Edits to a minibinder for a Phytoplasma toprim domain-containing protein

The target is a toprim domain-containing protein from Phytoplasma.

Target sequence: NFSQTPTFHFSYRFFEVLPFIKQTKTIIIHEGFFDVISCWQNGIKNVVGLICVAQLLSQSQLEILKKENIKVIIALDNDETGQKRSEALGEQLKEANILYEIRRILPPYDQTCKDVDDLLRQYGKETYQKCFLDPYLSYKKAKKKIIVDLAVHFFGEDKVEVIN

Starting binder sequence: MSERQKAMRAFMDAVERGDASTAVAIFREAAKQKDSSPETIKMFAAGMNYLRKDPDPNFASMASRIYDILMALL

In silico complex, binder last:
């Protein structure tokens, strides 16, 4: 029902979804408006979409995410453009010391789903949560990074090879 | 391979195999030799505090013991 779904785009409607972001301590960024609408239809409301190809977060948005201790899930399309946009957003969040992950539609679902709307229509909310919100996968990646960063700092010389 | 590179690999290997006592001993020696700012030490301590809730009690114990070493440097 579109009559109750707010219009989502990252720079314009961020404050409308902020209560849901604060409640979950998580914001999910998808590439398209239809992905966001599909999320809302499935009860997933802490989501925003990008308006344009090169969109980054504004300074005020970064400050709010940082102040509220919000984790960012970057979940753009699995194509070359989506990957480059994800990397640009990731660098911005890294510079701001905001916790983030880059997530994607997982195999085998990526064989029949080009976007999140496909995923939700074909496999539903539980599969969406497995791909983008599973805390064990997120924790496992963070655990590895924390241990590696500790080791690099305390054992490192100027040219320590990166493990991974 | 330098002695520091050998220590790093030994530390990582001990972490991977779950040998918490070995990992902590190696880290303790490295921490004595590295001169780190209080801000850097606090950042790593926050990371170890996050890992103290790991479901593997052996790993969680290691994270707690490394946390204590870091806090003692402040």
């Amino acid at each position: 029902n579109f009559s109750q779904t707010p219009t989502f785009h990252f720079s314009y409607r961020f404050f409308e979804v902020l209560p849901f972001i604060k409640q979950t301590k998580t914001i999910i960024i998808h590439e398209g408006f239809f992905d966001v609408i599909s999320c809302w239809q499935n009860g997933i409301k802490n989501v925003v979409g990008l308006i344009c190809v090169a969109q980054l977060l504004s300074q005020s948005q970064l400050e709010i995410l940082k102040k509220e201790n919000i984790k960012v899930i970057i979940a753009l399309d699995n194509d070359e453009t989506g990957q480059k946009r994800s990397e640009a957003l990731g660098e911005q969040l890294k510079e701001a010391n905001i916790l983030y992950e880059i997530r994607r539609i997982l195999p085998p679902y990526d064989q029949t789903c080009k976007d999140v709307d496909d995923l939700l229509r074909q496999y539903g909310k539980e599969t969406y949560q497995k791909c983008f919100l599973d805390p064990y996968l997120s924790y496992k990646k963070a655990k590895k990074k924390i241990i590696v960063d500790l080791a690099v700092h305390f054992f490192g010389e100027d040219k320590v090879e990166v493990i991974n | 391979m330098s002695e520091r590179q050998k220590a790093m690999r030994a530390f990582m290997d001990a972490v991977e195999r779950g040998d918490a006592s070995t990992a902590v001993a190696i880290f303790r020696e490295a921490a004595k030799q590295k001169d780190s700012s209080p801000e850097t030490i606090k950042m790593f301590a926050a990371g170890m505090n996050y890992l103290r809730k790991d479901p593997d009690p052996n790993f969680a114990s290691m994270a707690s013991r490394i946390y204590d070493i870091l806090m003692a440097l402040l």

All structures and changes in binding described here come from computation, and none was measured.

Round 1. Q5F+F27M+Y50F leaves predicted binding about the same as in the starting design. In binder helix 2, Met27 keeps the phenylalanine's contacts with target Leu150 and Phe154 and adds Phe155. In helix 3, Phe50 lies against target Tyr139 and Ile146 as the tyrosine did, while Phe5 in helix 1 only grazes the target. The conservative swaps appear to preserve the existing packing. The starting design remains the best design so far.

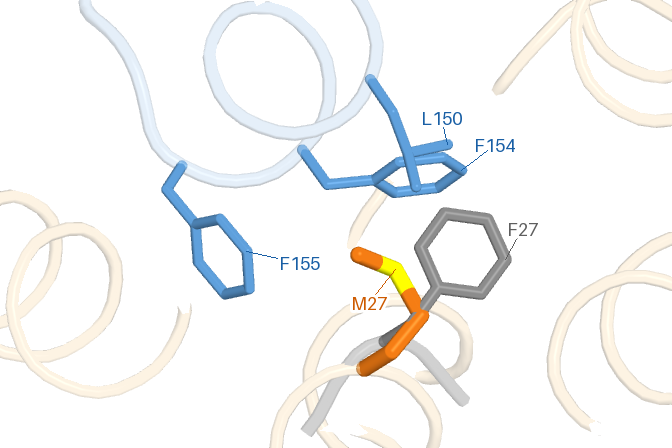
F27M beside target Leu150, Phe154 and Phe155, with the old side chain in gray, the new one in orange and target residues in blue. Each close-up shows one of several predicted models, with close polar atoms joined by dashes; some don't hold up in repeat predictions, and the text doesn't count them.

Round 2. R4K+F11Y+F59K is a poorer predicted binder. In helix 1, Lys4 shifts from target Glu157 to Phe155, and Tyr11 adds Leu150 to its contacts with target Ala151 and Phe155. In helix 4, Phe59 rests on target Lys143 and Ile147, whereas Lys59 loses that packing and brings a positive charge close to Lys143. Repulsion in place of a nonpolar contact is a plausible cause. The edits are dropped.

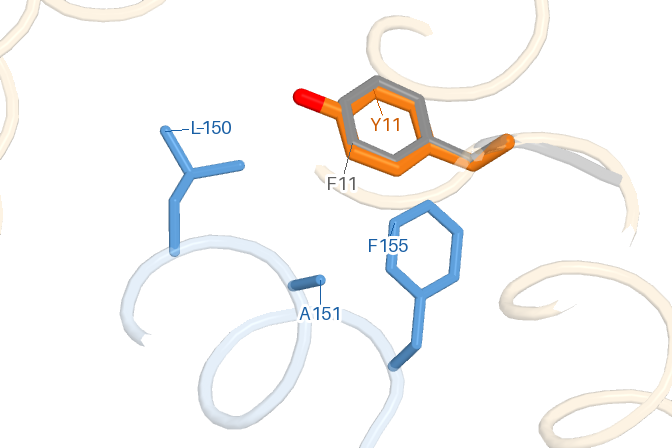
F11Y with target Leu150, Ala151 and Phe155, the old binder laid onto the new pose.

Round 3. G47W+Y50F is predicted to improve binding. Gly47 in helix 3 hardly reaches target Ile146, but Trp47 lays its indole ring against Pro107, Asp110 and Ile146. Phe50 keeps target Tyr139 and exchanges Ile146 for the loop residues Arg104 and Leu106, and binder Asn49 gains a hydrogen bond to target Gln83. Since Y50F also appears in the neutral round 1, the tryptophan probably matters more, by filling space that glycine leaves empty, though the two may cooperate. This becomes the best design so far.

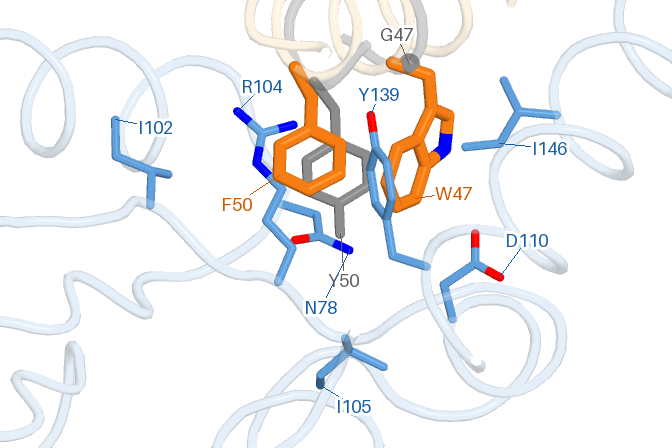
G47W and Y50F among target residues including Arg104, Asp110, Tyr139 and Ile146, the old binder laid onto the new pose.

Round 4. S2D+V15A is predicted to impair binding relative to the round 3 design. Neither serine nor aspartate at binder position 2 holds a steady contact. Val15 in helix 1 touches target Ile147, which the shorter alanine no longer reaches, and binder Asn49 loses its bond to target Gln83. The missing nonpolar contact may account for the decline, and neither edit is kept.

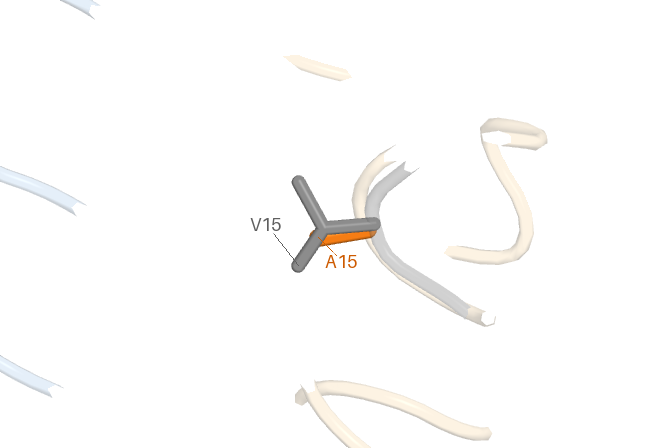
V15A, with no target residue near enough to draw and the old binder laid onto the new pose.

Round 5. M8I+K42Y+F50D gives a much poorer predicted binder. Asp50 gives up the ring's packing on target Arg104 and Leu106 and only brushes Tyr139, while nearby binder Trp47 loses target Pro107 and Asp110. In helix 1, Ile8 keeps target Phe155 but trades Ala151 and Val152 for Glu157 and Val160. Tyr42, like the lysine it replaces, has little to do with the target. A small charged group probably suits the ring's site badly, although the shift at position 8 may also contribute. The variant is discarded.

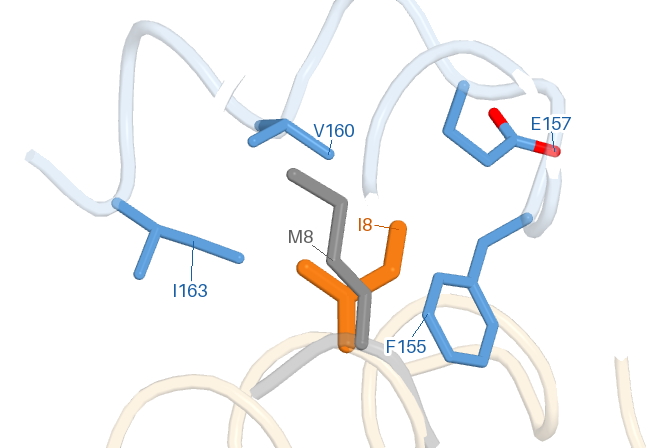
M8I with target Phe155, Glu157, Val160 and Ile163, the old binder laid onto the new pose.

Round 6. With S2V+D54K, predicted binding is strongly impaired. Asp54, in the binder loop after helix 3, forms a salt bridge with target Lys143 and a hydrogen bond with Tyr139. Lys54 loses both and sits near the like charge of target Arg104. Position 2 again makes no steady contact, so charge reversal beside these basic residues is the likelier cause. The round 3 design stands.

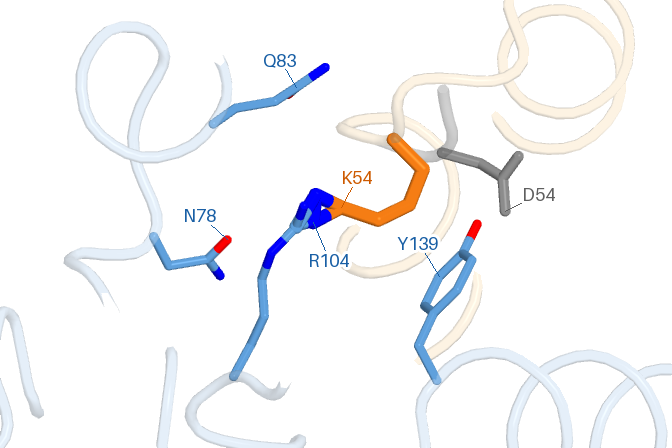
D54K with target Asn78, Gln83, Arg104 and Tyr139, the old binder laid onto the new pose.

Round 7. S37P+F44H+A46S is a better predicted binder. In helix 3, Ser46 keeps alanine's backbone hydrogen bond to target Arg104, and its hydroxyl adds bonds to Gln83 and Arg104. His44 covers the same target residues as the phenylalanine (Asp149, Leu150, His153 and Phe154) with a more polar ring. Loop position 37 stays clear of the target. The new hydrogen bonds offer the most visible explanation, but no edit is tested alone. All three enter the best design so far.

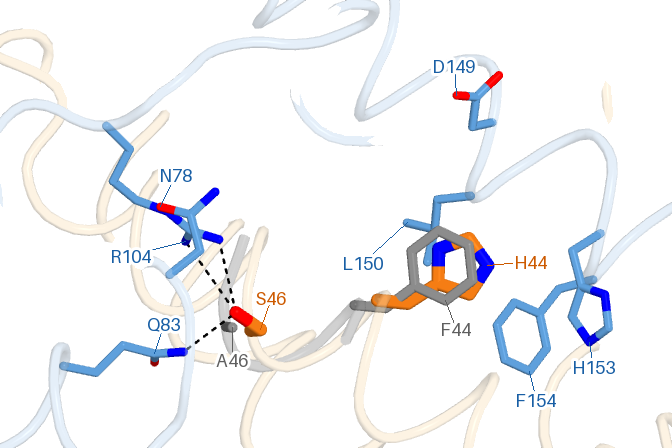
F44H and A46S with target residues including Gln83, Arg104, Asp149, Leu150, His153 and Phe154.

Round 8. M8F+W47G is predicted to impair binding greatly compared with the round 7 design. Phe8 meets target Ala151, Val152 and Phe155, just as methionine does. Gly47, however, loses the tryptophan's contacts with target Arg104 and Asp110 and barely reaches Pro107 and Ile146. Binder Ser46 also loses its hydrogen bonds, suggesting that the large ring helps seat this part of helix 3. The edits are not kept.

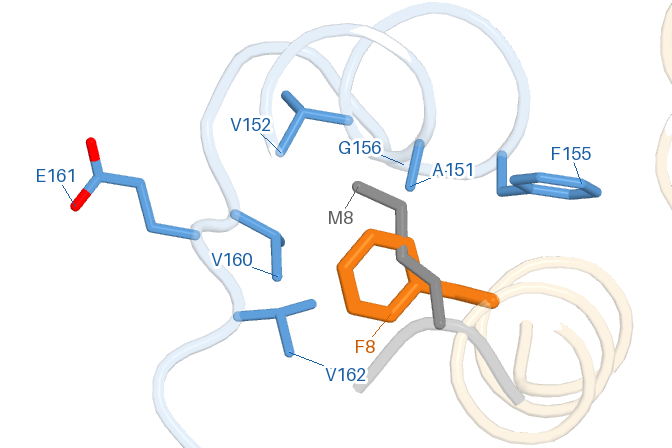
M8F with target residues including Ala151, Val152 and Phe155.

Round 9. H44F+W47G, which restores two starting residues, is a far poorer predicted binder. Phe44 retains the histidine's partners, while Gly47 keeps only a faint contact with target Ile146. Binder Phe50 picks up that isoleucine, but the Ser46 bonds to target Gln83 and Arg104 disappear again. The edit shared with round 8 points to the missing tryptophan. The best design so far is unchanged.

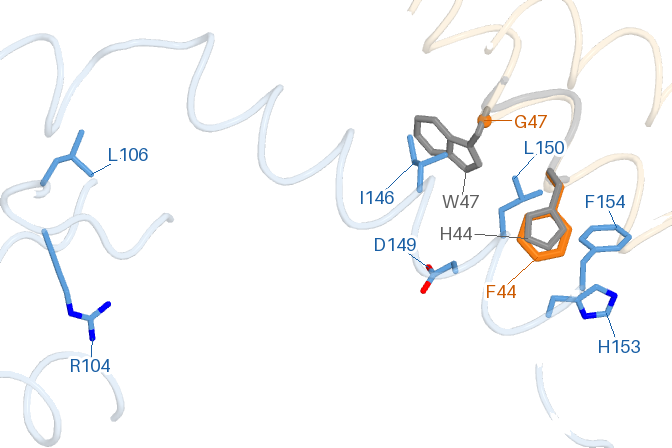
H44F and W47G with target residues including Arg104, Ile146, Asp149, Leu150, His153 and Phe154.

Round 10. A31M+F59M is predicted to impair binding markedly. Met31 in helix 2 packs against target Phe154, which alanine scarcely touches, and Met59 keeps the phenylalanine's contacts with target Lys143 and Ile147. Elsewhere, binder Met8 loses target Val152, and binder Ser46 loses its bond to target Gln83 and its backbone bond to Arg104. Contacts at the edited sites do not explain so large a decline. Both edits are dropped.

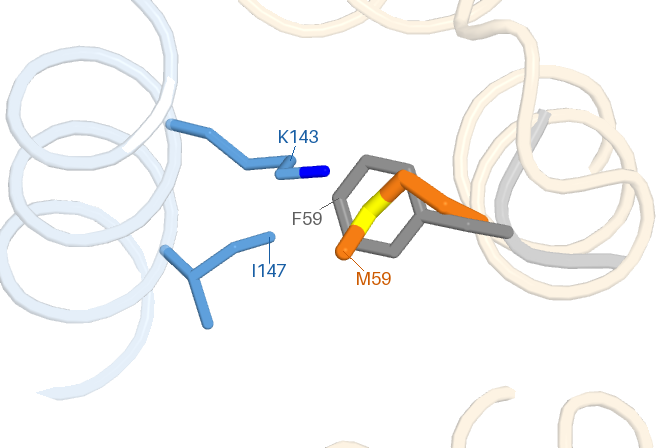
F59M with target Lys143 and Ile147, the old binder laid onto the new pose.

Round 11. A much poorer predicted binder results from W47G+F59V. Glycine once more vacates the site between target Pro107 and Ile146, and binder Ser46 loses its hydrogen bonds. Val59 still touches target Lys143 but no longer reaches Ile147. Both edits remove nonpolar bulk from the interface, so their shares cannot be separated. The round 7 design is retained.

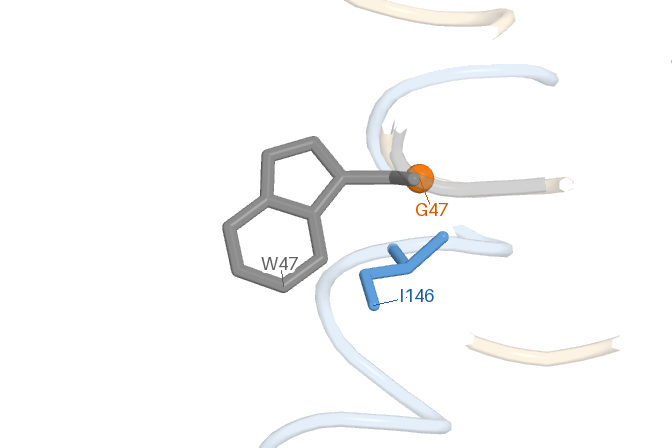
W47G with target Ile146, the old binder laid onto the new pose.

Round 12. M8F+M12Y+S36T is predicted to impair binding severely. Phe8 again keeps the methionine's partners, but Tyr12 in helix 1 moves from target Ile147 to Val148. In the loop after helix 2, Thr36 touches target Phe154 in place of the serine's hydrogen bond and packing with His153. Binder Met48 also loses target Ile147, and binder Ser46 loses target Arg104. Two bulkier rings on helix 1 may disturb the fit, or the lost bond to His153 may be responsible. None of the edits is carried forward.

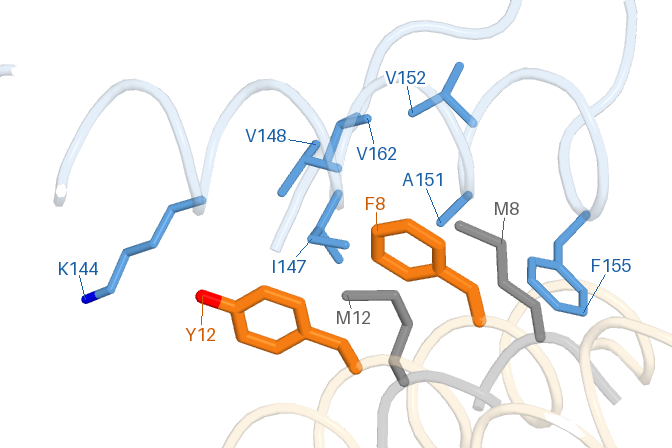
M8F and M12Y with target residues including Ile147, Val148, Ala151, Val152 and Phe155.

Round 13. W47G+N49D is a far poorer predicted binder. Removing the tryptophan again strips away its packing and the bonds of binder Ser46. Asn49 in helix 3 hydrogen-bonds to target Glu87, whereas Asp49 makes no steady contact, perhaps because the two carboxylates repel. Every variant that returns to Gly47 fares much worse whatever accompanies it, which strongly implicates that edit. The variant is set aside.

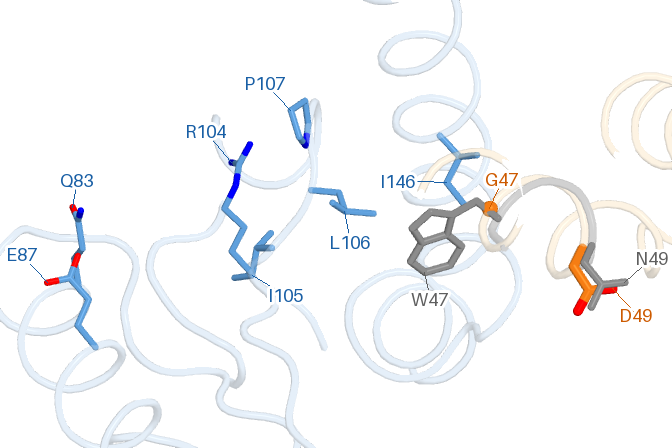
W47G and N49D with target residues including Gln83, Glu87, Arg104, Pro107 and Ile146.

Round 14. For F27Y+F50A, predicted binding is greatly impaired. The complex has no reliable modelled pose, so only the old contacts can be interpreted. Binder Phe27 lies on target Leu150 and Phe154, where a hydroxyl may be hard to accommodate. Binder Phe50 spans target Arg103, Arg104, Leu106 and Tyr139, a surface that alanine is too small to cover. Either change could be responsible, and neither is kept.

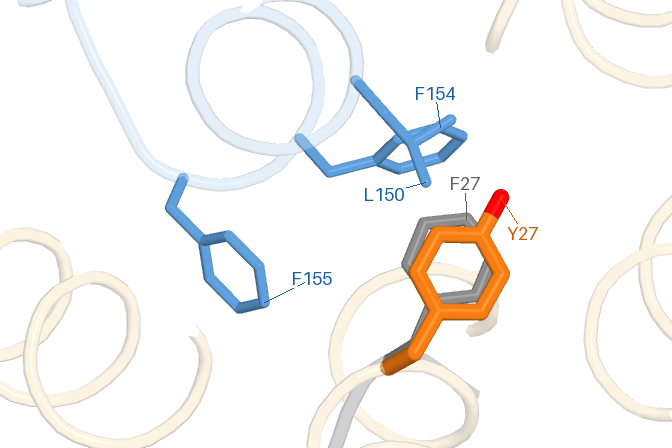
F27Y with target Leu150, Phe154 and Phe155.

Round 15. F59V+L73R is a poorer predicted binder. Val59 loses target Ile147 and only skims Lys143, although binder Met62 picks up Ile147. Near the end of helix 4, arginine at position 73 is as marginal to target Phe154 as leucine. Lysine, methionine and valine at position 59 all appear in poorer variants, which suggests a preference for the aromatic ring, though each comes with other edits. The best design so far stays the same.

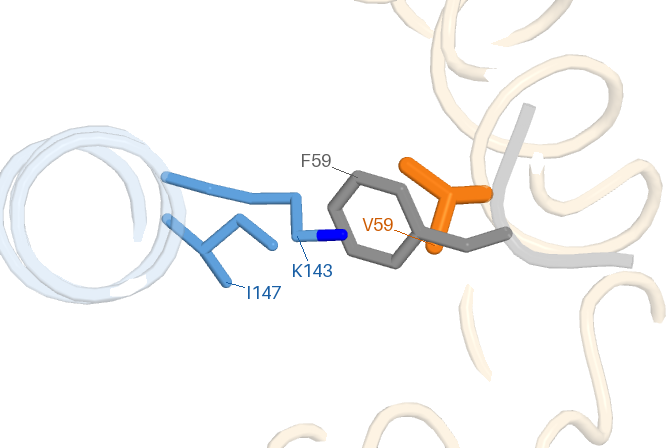
F59V with target Lys143 and Ile147.

Round 16. E16V+F27D+L70F is predicted to impair binding heavily, and its placement on the target is too uncertain to give new contacts. Before the edits, binder Glu16 has no steady partner, Leu70 touches target Phe154, and Phe27 covers target Leu150 and Phe154. Aspartate would put a charge on that nonpolar patch, and a larger residue at position 70 could crowd it. The tolerance of Met27 in round 1 fits a need for nonpolar character at position 27. The edits are discarded.

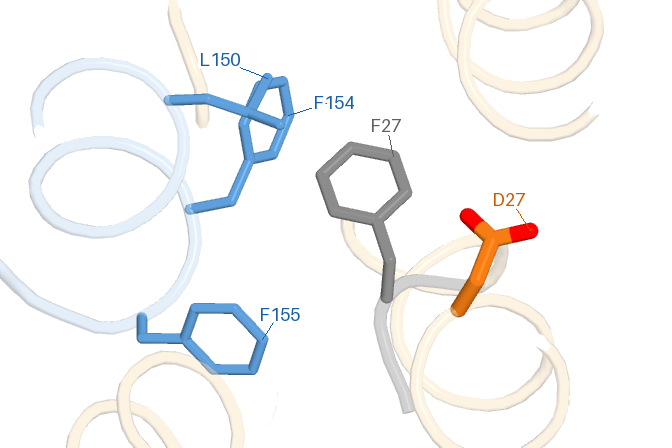
F27D with target Leu150, Phe154 and Phe155, the variant laid onto the earlier design's pose.

Round 17. A31T+K53Q is predicted to improve binding over the round 7 design. Thr31 turns alanine's glancing contact with target Phe154 into packing. In helix 3, Gln53 settles against the target strand residue Ile102, which lysine only grazes, and it removes a positive charge from a region near target Arg103 and Arg104. Either effect may help. Met31 also reaches Phe154 in the much poorer round 10 variant, so that contact alone does not ensure a gain. Both edits are kept.

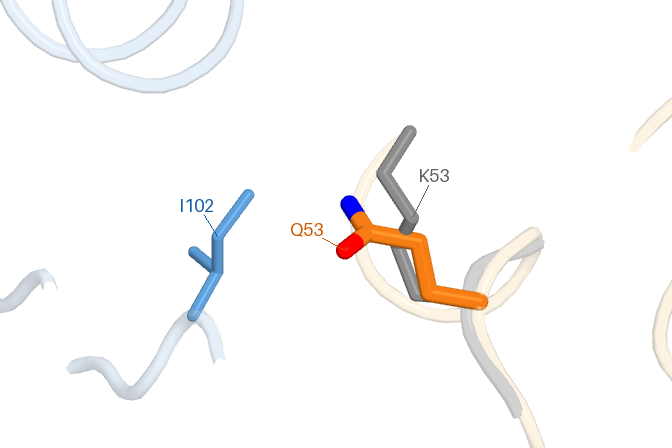
K53Q with target Ile102.

The round 17 design is the best overall. It carries A31T+S37P+F44H+A46S+G47W+Y50F+K53Q, has a confidently modelled interface and is a far better predicted binder than the starting design.

Final binder sequence: MSERQKAMRAFMDAVERGDASTAVAIFREATKQKDSPPETIKMHASWMNFLRQDPDPNFASMASRIYDILMALL

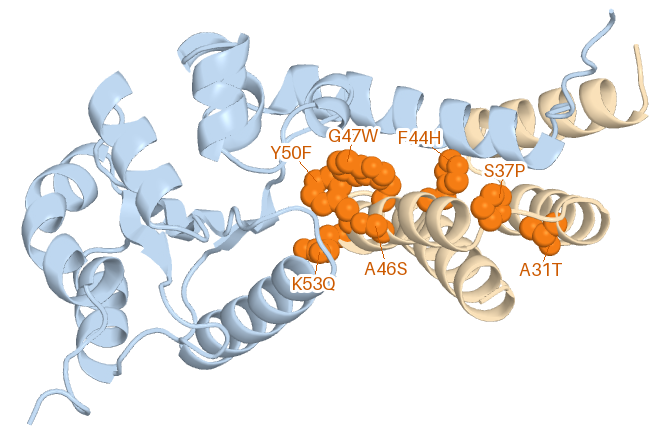
The whole final complex, with the target in pale blue, the binder in pale orange and side chains that differ from the start as orange spheres.

For this target, the predictions favor broad nonpolar coverage of the helical surface formed by Ile146, Ile147, Leu150, Ala151, Phe154 and Phe155. Binder Met8, Phe11, Met12, Val15, Phe27, Met48, Leu51, Phe59, Ile66 and Leu70 supply it, with methionine apparently tolerated at position 27 and phenylalanine preferred at 59. They also favor large rings on helix 3 that extend the interface to the target loop from Arg104 to Pro107. The best-supported is Trp47, accompanied by Phe50.

Around this core, the favored design uses polar side chains matched to their neighbors. Binder Asp54 pairs with target Lys143 and Tyr139, binder Ser46 and Asn49 bond to target Gln83, Ser46 also bonds to Arg104, and binder Ser36 bonds to target His153. Binder Thr31 and Gln53 add modest packing on target Phe154 and Ile102. Although the edits are always tested in combination, the predictions argue against glycine at binder position 47, small or charged residues at 50, polar groups at 27, positive charge at 54 or 59, and shorter side chains facing target Ile147.